An arginine on a helix stood out on this target, the sulfur carrier protein ThiS from an uncultured *Bilophila* species: a long, positively charged side chain beside a largely greasy patch. The binder was a nanobody, numbered here sequentially along the chain rather than by an antibody scheme.

Target sequence: MPDPETPVPRDGRFLVDGQPHEAFMNITVNGEITVCSEGATLLDLILRLGLSPEKIVVERNRDIVPAGTFAETALQDGDSLELLQFVGGG

Starting nanobody sequence: QVQLQESGGGLVQAGGSLRLSCAASGGIDSSYAMGWFRQAPGKEREFVAASAGGFVRPYYADSVRGRFTISRDNAKNTVYLEMNSLKPEDTAVYYCAATKVFFVTPNDPDDYNFWGQGTQVTVSS

Computed backbone of the complex, before any changes:
């Protein structure tokens, strides 16, 4: 079985130079650096922030994230997110 | 029950060095962000340094960058703050803080759930 060295992990996680790589990543949310677990989704972030997924527009790395896809949108190290909440009439 | 205990504070002359330690107990491990904040009399608590998520690159306030170094020993569940080239304006109570990493802004004290009781650092001229 050829598995003496696996330099590239699945989903962007990897060992670097034989050192353990923590299961955390840095993202930027509306200009603020945020540390989160690898495998976190955009929906996880939205709910953590107390926002309503139906009432926001998300730009990820300069691309609009389609509504309804937030749970399938896995965050990656270095992602830059801009979250804009619609002002509801109440 | 998570508990944080700071030590290593004291009186030091300007230009001197101190090393603060913060020992964690009650289930803190490498899944926790740990950091240092400080509060001088009459001032708001301010961020000093953080080690978010174990081996993630550390974060520093601009006022201490290049003079202070945060490090972490996960085997001892202890975070350290090495303070060099100390100035009178570094005089403050230094607090250790920790929180489990889920979504954490390392320099935001409101994201930290656990706090130590503080250790006094006094830098005389």
């Amino acid at each position: 079985m050829p598995d003496p060295e696996t330099p590239v992990p699945r989903d962007g996680r990897f060992l670097v130079d034989g050192q353990p790589h923590e299961a955390f990543m840095n993202i930027t949310v509306n200009g603020e650096i945020t540390v989160c677990s690898e495998g976190a989704t955009l929906l996880d972030l939205i709910l953590r922030l107390g926002l309503s997924p139906e009432k926001i527009v998300v730009e990820r790395n300069r691309d609009i994230v389609p509504a309804g896809t937030f749970a399938e949108t896995a965050l990656q190290d270095g992602d830059s997110l801009e979250l804009l909440q619609f002002v509801g009439g109440g | 029950q998570v508990q944080l205990q700071e030590s290593g504070g004291g009186l030091v002359q300007a230009g001197g060095s101190l090393r603060l330690s913060c020992a964690a107990s009650g289930g803190i491990d490498s899944s926790y962000a740990m950091g240092w904040f400080r509060q001088a009399p009459g001032k708001e608590r301010e961020f000093v340094a953080a080690s978010a998520g174990g081996f993630v690159r550390p974060y520093y306030a601009d006022s201490v960058r290049g003079r202070f170094t945060i490090s972490r020993d996960n085997a001892k569940n202890t975070v350290y703050l090495e303070m060099n080239s100390l100035k009178p304006e570094d005089t403050a109570v230094y607090y250790c803080a920790a929180t489990k990493v889920f979504f954490v802004t390392p320099n935001d004290p409101d994201d930290y759930n656990f706090w130590g009781q503080g250790t006094q650092v006094t830098v005389s001229s």

That arginine was the target's Arg48. Close by on its helix lay Asp44 and Leu45, and next to them ran a strand containing Thr34, Val35 and Cys36, with Phe24 on a neighboring strand. In the starting design, CDR3 did most of the work. Val101 sat against the target's Phe24, Val35 and Cys36; Phe102 lay on Arg48; Phe103 filled the space between strand and helix; and Val104 paired backbone to backbone with Val35. From CDR2, Ala52 touched Val35, and Tyr59 hydrogen-bonded to Asn26.

All structures and binding effects described here were computed by a structure prediction model; none was measured in a laboratory.

### Mutant 1: V101I

The substitution V101I, in CDR3, came out ahead of the starting design in the prediction and became the baseline. The nanobody's Val101 had rested on the target's Phe24, Val35 and Cys36, and Ile101 kept all of those contacts. Isoleucine is slightly larger and just as nonpolar, so it probably filled the same greasy spot more fully.

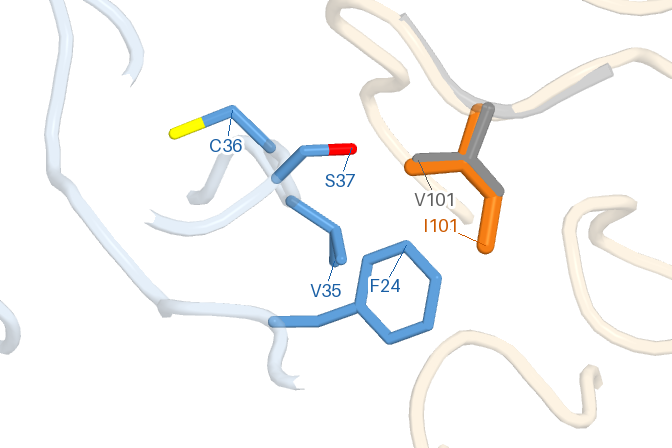
V101I, with the old side chain in gray, the new one in orange and the target's Phe24, Val35, Cys36 and Ser37 in blue. The close-ups each come from a single predicted structure, whose polar contacts are dashed; the discussion ignores those that don't recur across predictions.

### Mutant 2: S31I + A52W + T105M

With S31I in CDR1, A52W in CDR2 and T105M in CDR3, predicted binding was much weaker, and the baseline stayed. Before, the nanobody's Ser31 had grazed the target's Glu22 and Phe24, Ala52 had rested on Val35, and Thr105 had hydrogen-bonded to Thr34. Afterward the model could not place any of the new side chains reliably. Methionine cannot replace threonine's side-chain hydroxyl, and tryptophan is far bulkier than alanine, but the mutant does not show which change did the harm.

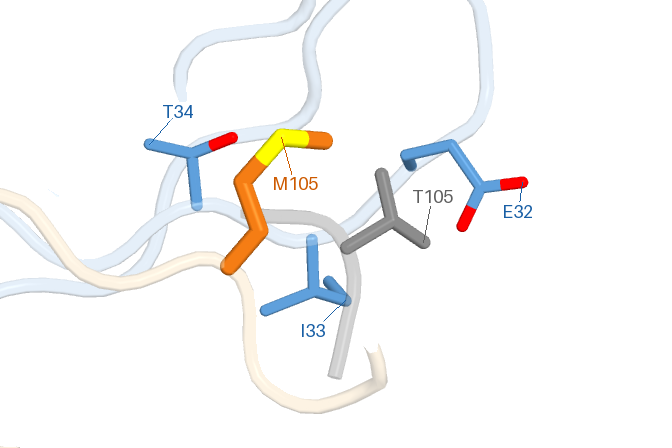
T105M, shown near the target's Glu32, Ile33 and Thr34.

### Mutant 3: I101T

I101T was predicted to destabilize the complex severely, so the baseline was kept. Ile101 had been packed against the target's Phe24, Val35 and Cys36; with threonine there, the model lost its firm placement of the nanobody. Threonine is branched like valine but carries a polar hydroxyl, which probably suited this nonpolar contact poorly.

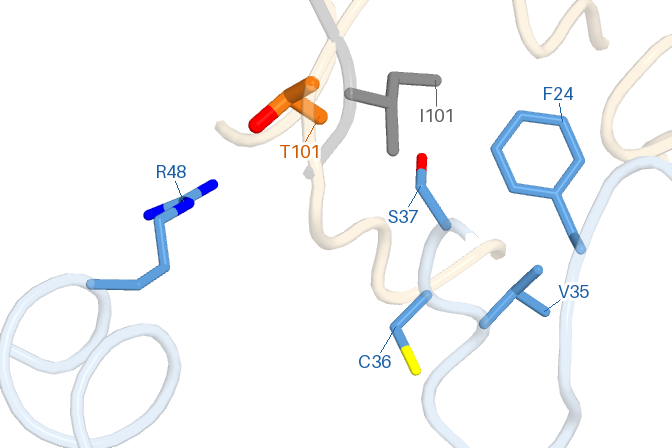
I101T, with the target's Phe24, Val35, Cys36, Ser37 and Arg48 drawn.

### Mutant 4: S30G + G53P + F102L

S30G in CDR1, G53P in CDR2 and F102L in CDR3 together left predicted binding much weaker, and the baseline was unchanged. The nanobody's Ser30 and Gly53 had made only glancing contact with the target, around Glu22 and Phe24, whereas Phe102 had lain against Arg48. None of the replacements was placed with confidence. Leucine lacks phenylalanine's aromatic ring, and proline stiffens a backbone where glycine leaves it flexible; either could have contributed, and the mutant cannot separate them.

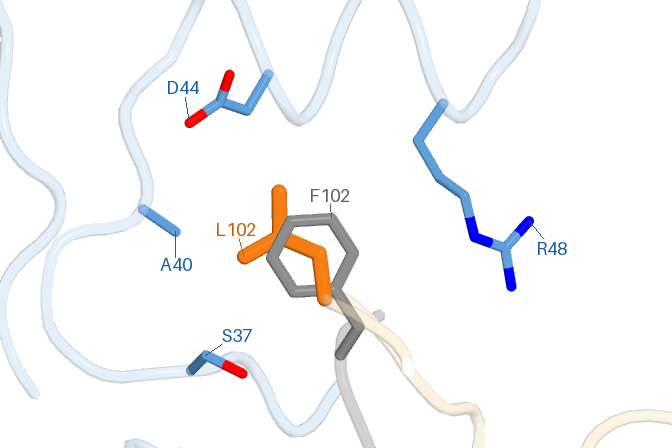
F102L, beside the target's Ser37, Ala40, Asp44 and Arg48.

### Mutant 5: I101W

The modelled interface deteriorated badly with I101W, and the baseline remained in place. This was the same CDR3 position, where isoleucine had covered the target's Phe24, Val35 and Cys36. No dependable placement emerged for Trp101. Tryptophan is nonpolar enough for such a surface but much larger, so size was the likelier problem.

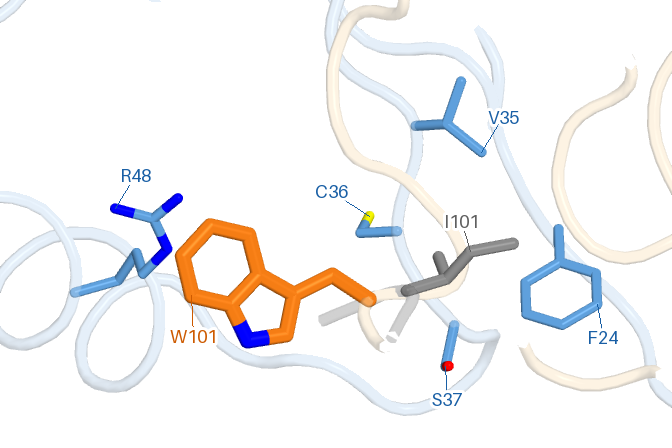
I101W, laid onto the baseline's pose, with the target's Phe24, Val35, Cys36, Ser37 and Arg48.

### Mutant 6: F102W

F102W, tried by itself, came out behind in the prediction, and the baseline was retained. The nanobody's Phe102 had packed on the target's Arg48. In the mutant, residue 102 reached Arg48 through a backbone hydrogen bond instead, while Phe55 gained contact with Phe14 and Tyr59 with Ile33. Those gains did not compensate. Because tryptophan is also aromatic, the larger ring system may simply have fitted less well beside the arginine.

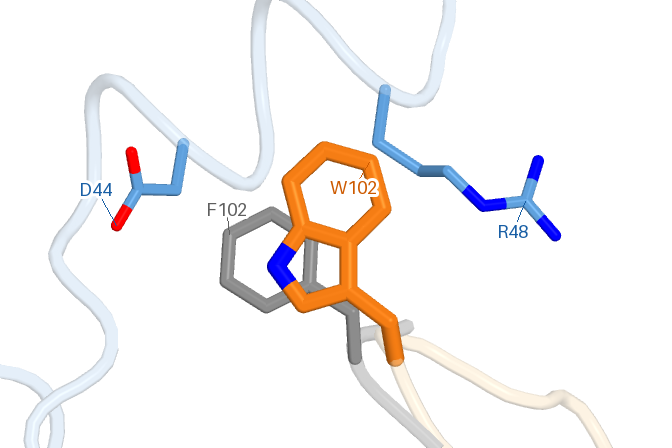
F102W, with the target's Asp44 and Arg48.

### Mutant 7: A52M

With A52M, in CDR2, predicted binding was essentially unchanged, and the baseline was not replaced. Both the nanobody's Ala52 and its replacement, Met52, rested on the target's Val35. Phe55 also picked up Val16, and Val56 picked up Phe24. Methionine is longer but still nonpolar and flexible, which probably let it settle on the valine without disturbance, though the added contacts brought no predicted advantage.

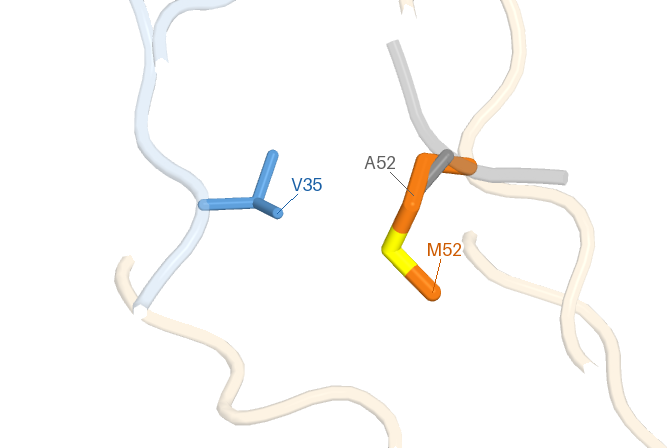
A52M, against the target's Val35.

### Mutant 8: D111E

Predicted binding was weaker with D111E, and the baseline stood. In CDR3, the nanobody's Asp111 had formed a salt bridge with the target's Arg48. Glutamate carries the same negative charge, yet the model gave Glu111 no reliable position. The charge was preserved and the side chain lengthened, so the extra length is the plausible cause.

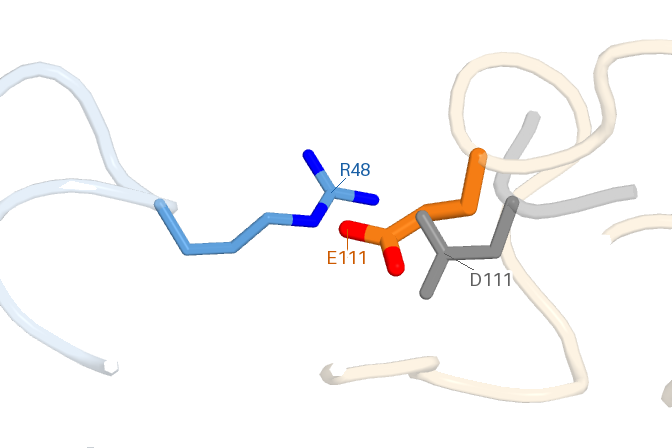
D111E, facing the target's Arg48.

### Mutant 9: I101A

I101A left predicted binding much weaker; the baseline carried on with isoleucine. Ile101 had covered the target's Phe24, Val35 and Cys36, and once it was cut back to alanine the model no longer held a confident arrangement. Alanine is nonpolar but small, so it probably left too much of this greasy contact unfilled.

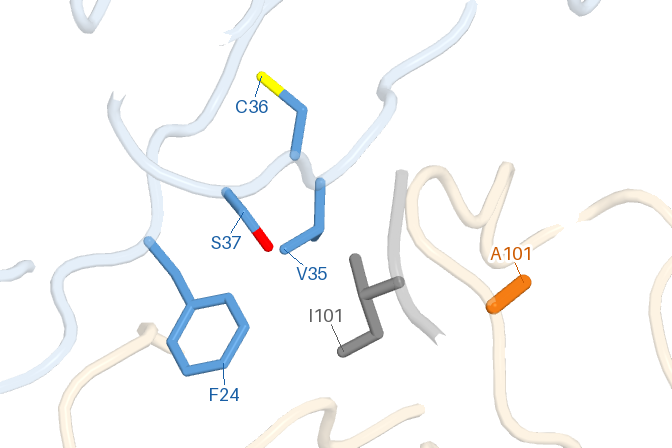
I101A, with the target's Phe24, Val35, Cys36 and Ser37.

### Mutant 10: I101F

I101F was also predicted to destabilize the complex by a wide margin, and the baseline was kept. The contacts at stake were again those of the nanobody's Ile101 with the target's Phe24, Val35 and Cys36, and Phe101 found no trustworthy placement. Phenylalanine is nonpolar, so its bulkier, flat ring was probably a poor match for a space that had accepted valine and isoleucine.

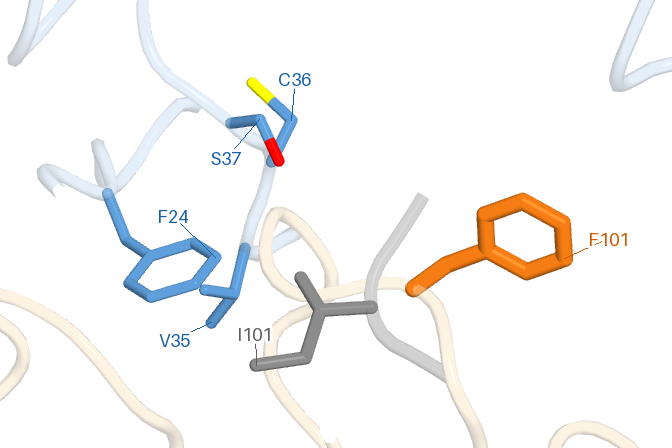
I101F, laid onto the baseline's pose, with the target's Phe24, Val35, Cys36 and Ser37.

### Mutant 11: F55A

Predicted binding held level with F55A, in CDR2, and the baseline was not replaced. The nanobody's Phe55 had packed on the target's His21; Ala55 made no lasting contact with the target. Losing a large aromatic side chain at no predicted cost suggests that the His21 contact contributed little.

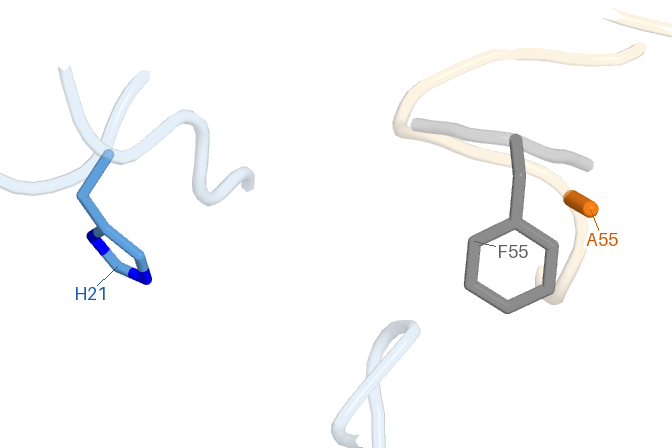
F55A, near the target's His21.

### Mutant 12: Y59F

Y59F, also in CDR2, made no real difference to predicted binding, and the baseline stayed. The nanobody's Tyr59 had hydrogen-bonded to the target's Asn26 and packed on Val35. Phenylalanine lacks the hydroxyl, and the hydrogen bond disappeared, but Phe59 still rested on Val35 and also met Ile33. The nonpolar contact may have offset the lost bond.

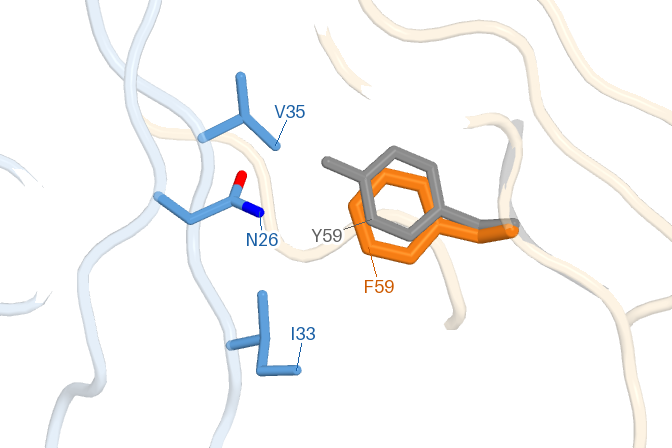
Y59F, with the baseline nanobody laid onto the new pose and the target's Asn26, Ile33 and Val35 drawn.

### Mutant 13: G53S + F102Y + V104I

G53S in CDR2, with F102Y and V104I in CDR3, gave much weaker predicted binding, and the baseline remained. In the nanobody, Gly53 had skimmed the target's Phe24, Phe102 had packed on Arg48, and Val104 had paired with Val35 through the backbone. All three replacements lacked a confident placement. Each was chemically modest, and the contacts do not reveal which one mattered.

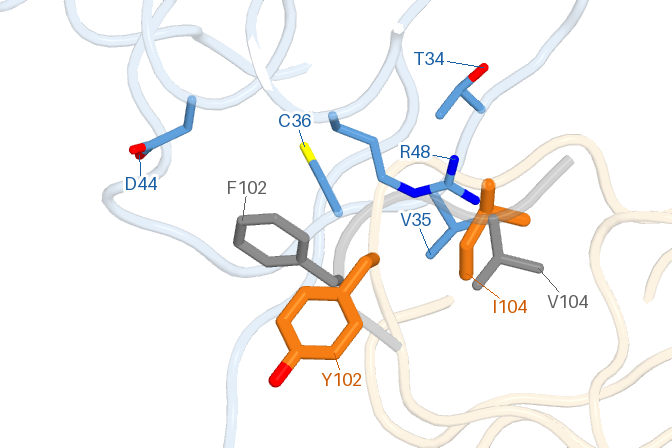
F102Y and V104I, laid onto the baseline's pose, with the target's Thr34, Val35, Cys36, Asp44 and Arg48.

### Mutant 14: A52V + F103M + T105S

A52V, F103M and T105S together came out behind in the prediction, so the baseline was unchanged. Val52 still rested on the target's Val35, and Ser105 kept the hydrogen bond to Thr34. Met103, however, no longer touched Ile27, Thr34, Ala40 or Leu75, all of which Phe103 had reached. The nanobody also shifted: Ile101 lost Val35 and Cys36, while Phe102 left Arg48 for Ala40 and Asp44. Methionine's lack of a broad ring may explain the poorer filling, but the substitutions were not separated.

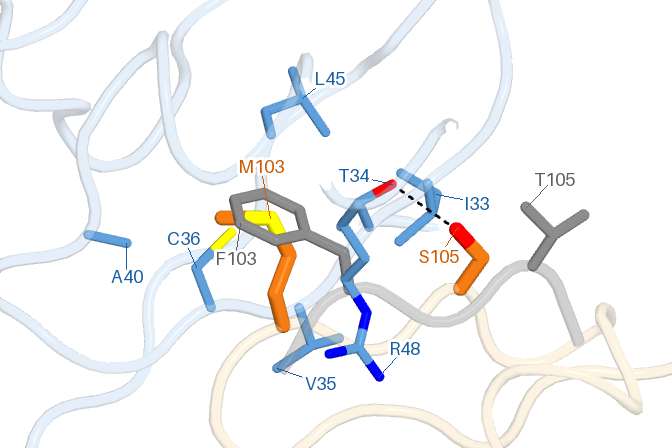
F103M and T105S, among the target's Ile33, Thr34, Val35, Cys36, Ala40, Leu45 and Arg48.

### Mutant 15: A33L + F55G + D110N

With A33L in CDR1, F55G in CDR2 and D110N in CDR3, predicted binding was much stronger, and this mutant became the baseline, still carrying Ile101. The substituted residues themselves did little at the interface: Leu33 brushed the target's Val35, Gly55 brushed Arg13, and Asn110 touched nothing lastingly. Elsewhere, the nanobody's Val56 gained Phe24, and Phe103 gained backbone pairing with Val35. Phe102 took up a backbone hydrogen bond to Arg48, while Asp111 lost its salt bridge there and Thr105 its bond to Thr34. These contacts do not account for the size of the gain or assign it to one substitution.

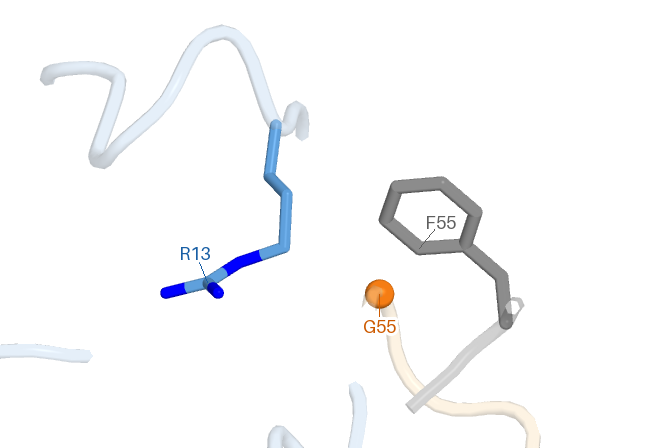
F55G, with the earlier nanobody laid onto the new pose and the target's Arg13 drawn.

### Mutant 16: Y59W + F102L + V104D

Y59W in CDR2, with F102L and V104D in CDR3, was predicted to destabilize the complex greatly, and the baseline stayed. The nanobody's Tyr59 had bonded to the target's Asn26, Phe102 had packed on Arg48, and Val104 had paired with Val35. None of the new residues was placed reliably. V104D put a negative charge where a nonpolar side chain had been, a likely burden, though its share cannot be isolated.

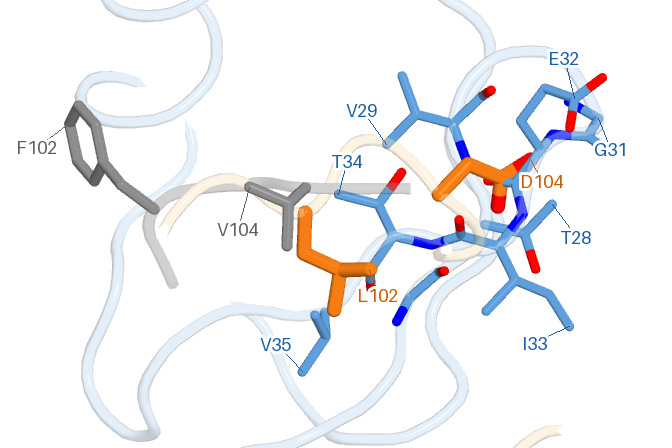
F102L and V104D, laid onto the baseline's pose, with the target's Ile27 to Val29 and Gly31 to Val35.

### The design that came through

The best design overall was the A33L + F55G + D110N mutant, which also carried V101I. Its predicted binding was far stronger than the starting design's.

Final nanobody sequence: QVQLQESGGGLVQAGGSLRLSCAASGGIDSSYLMGWFRQAPGKEREFVAASAGGGVRPYYADSVRGRFTISRDNAKNTVYLEMNSLKPEDTAVYYCAATKIFFVTPNDPNDYNFWGQGTQVTVSS

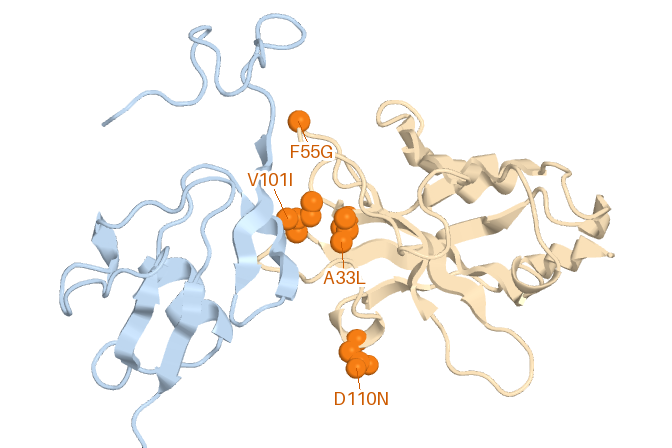
The whole final complex, with the target in pale blue, the nanobody in pale orange and the side chains that differ from the start as orange spheres.

### What this target wants from a binder

The predictions favor a CDR3 that lays nonpolar side chains between the target's strand and helix. Position 101, facing Phe24, Val35 and Cys36, was the most exacting: isoleucine was favored over valine, while alanine, threonine, phenylalanine and tryptophan each failed alone. It wants a mid-sized, branched, wholly nonpolar side chain.

Phenylalanine was favored at 102, beside Arg48. Tryptophan alone was weaker there; leucine and tyrosine were tried only in combinations that fared badly. At 103, phenylalanine reached both strand and helix, and methionine's poorer showing came with other changes. Position 104 supplied backbone pairing with Val35; isoleucine and aspartate there appeared only in losing combinations, so caution is warranted.

CDR2 was more forgiving. Methionine at 52, alanine at 55 and phenylalanine at 59 were each neutral, so the hydrogen bond to Asn26 seems dispensable. Glycine at 55 belonged to the large gain, but its own share is unknown, as are those of leucine at 33 and asparagine at 110.

At 111, the predictions favored aspartate over glutamate, although the best design no longer held that salt bridge to Arg48. The clearest thing to avoid is a polar, undersized or oversized side chain at 101; next is giving up the phenylalanine beside Arg48.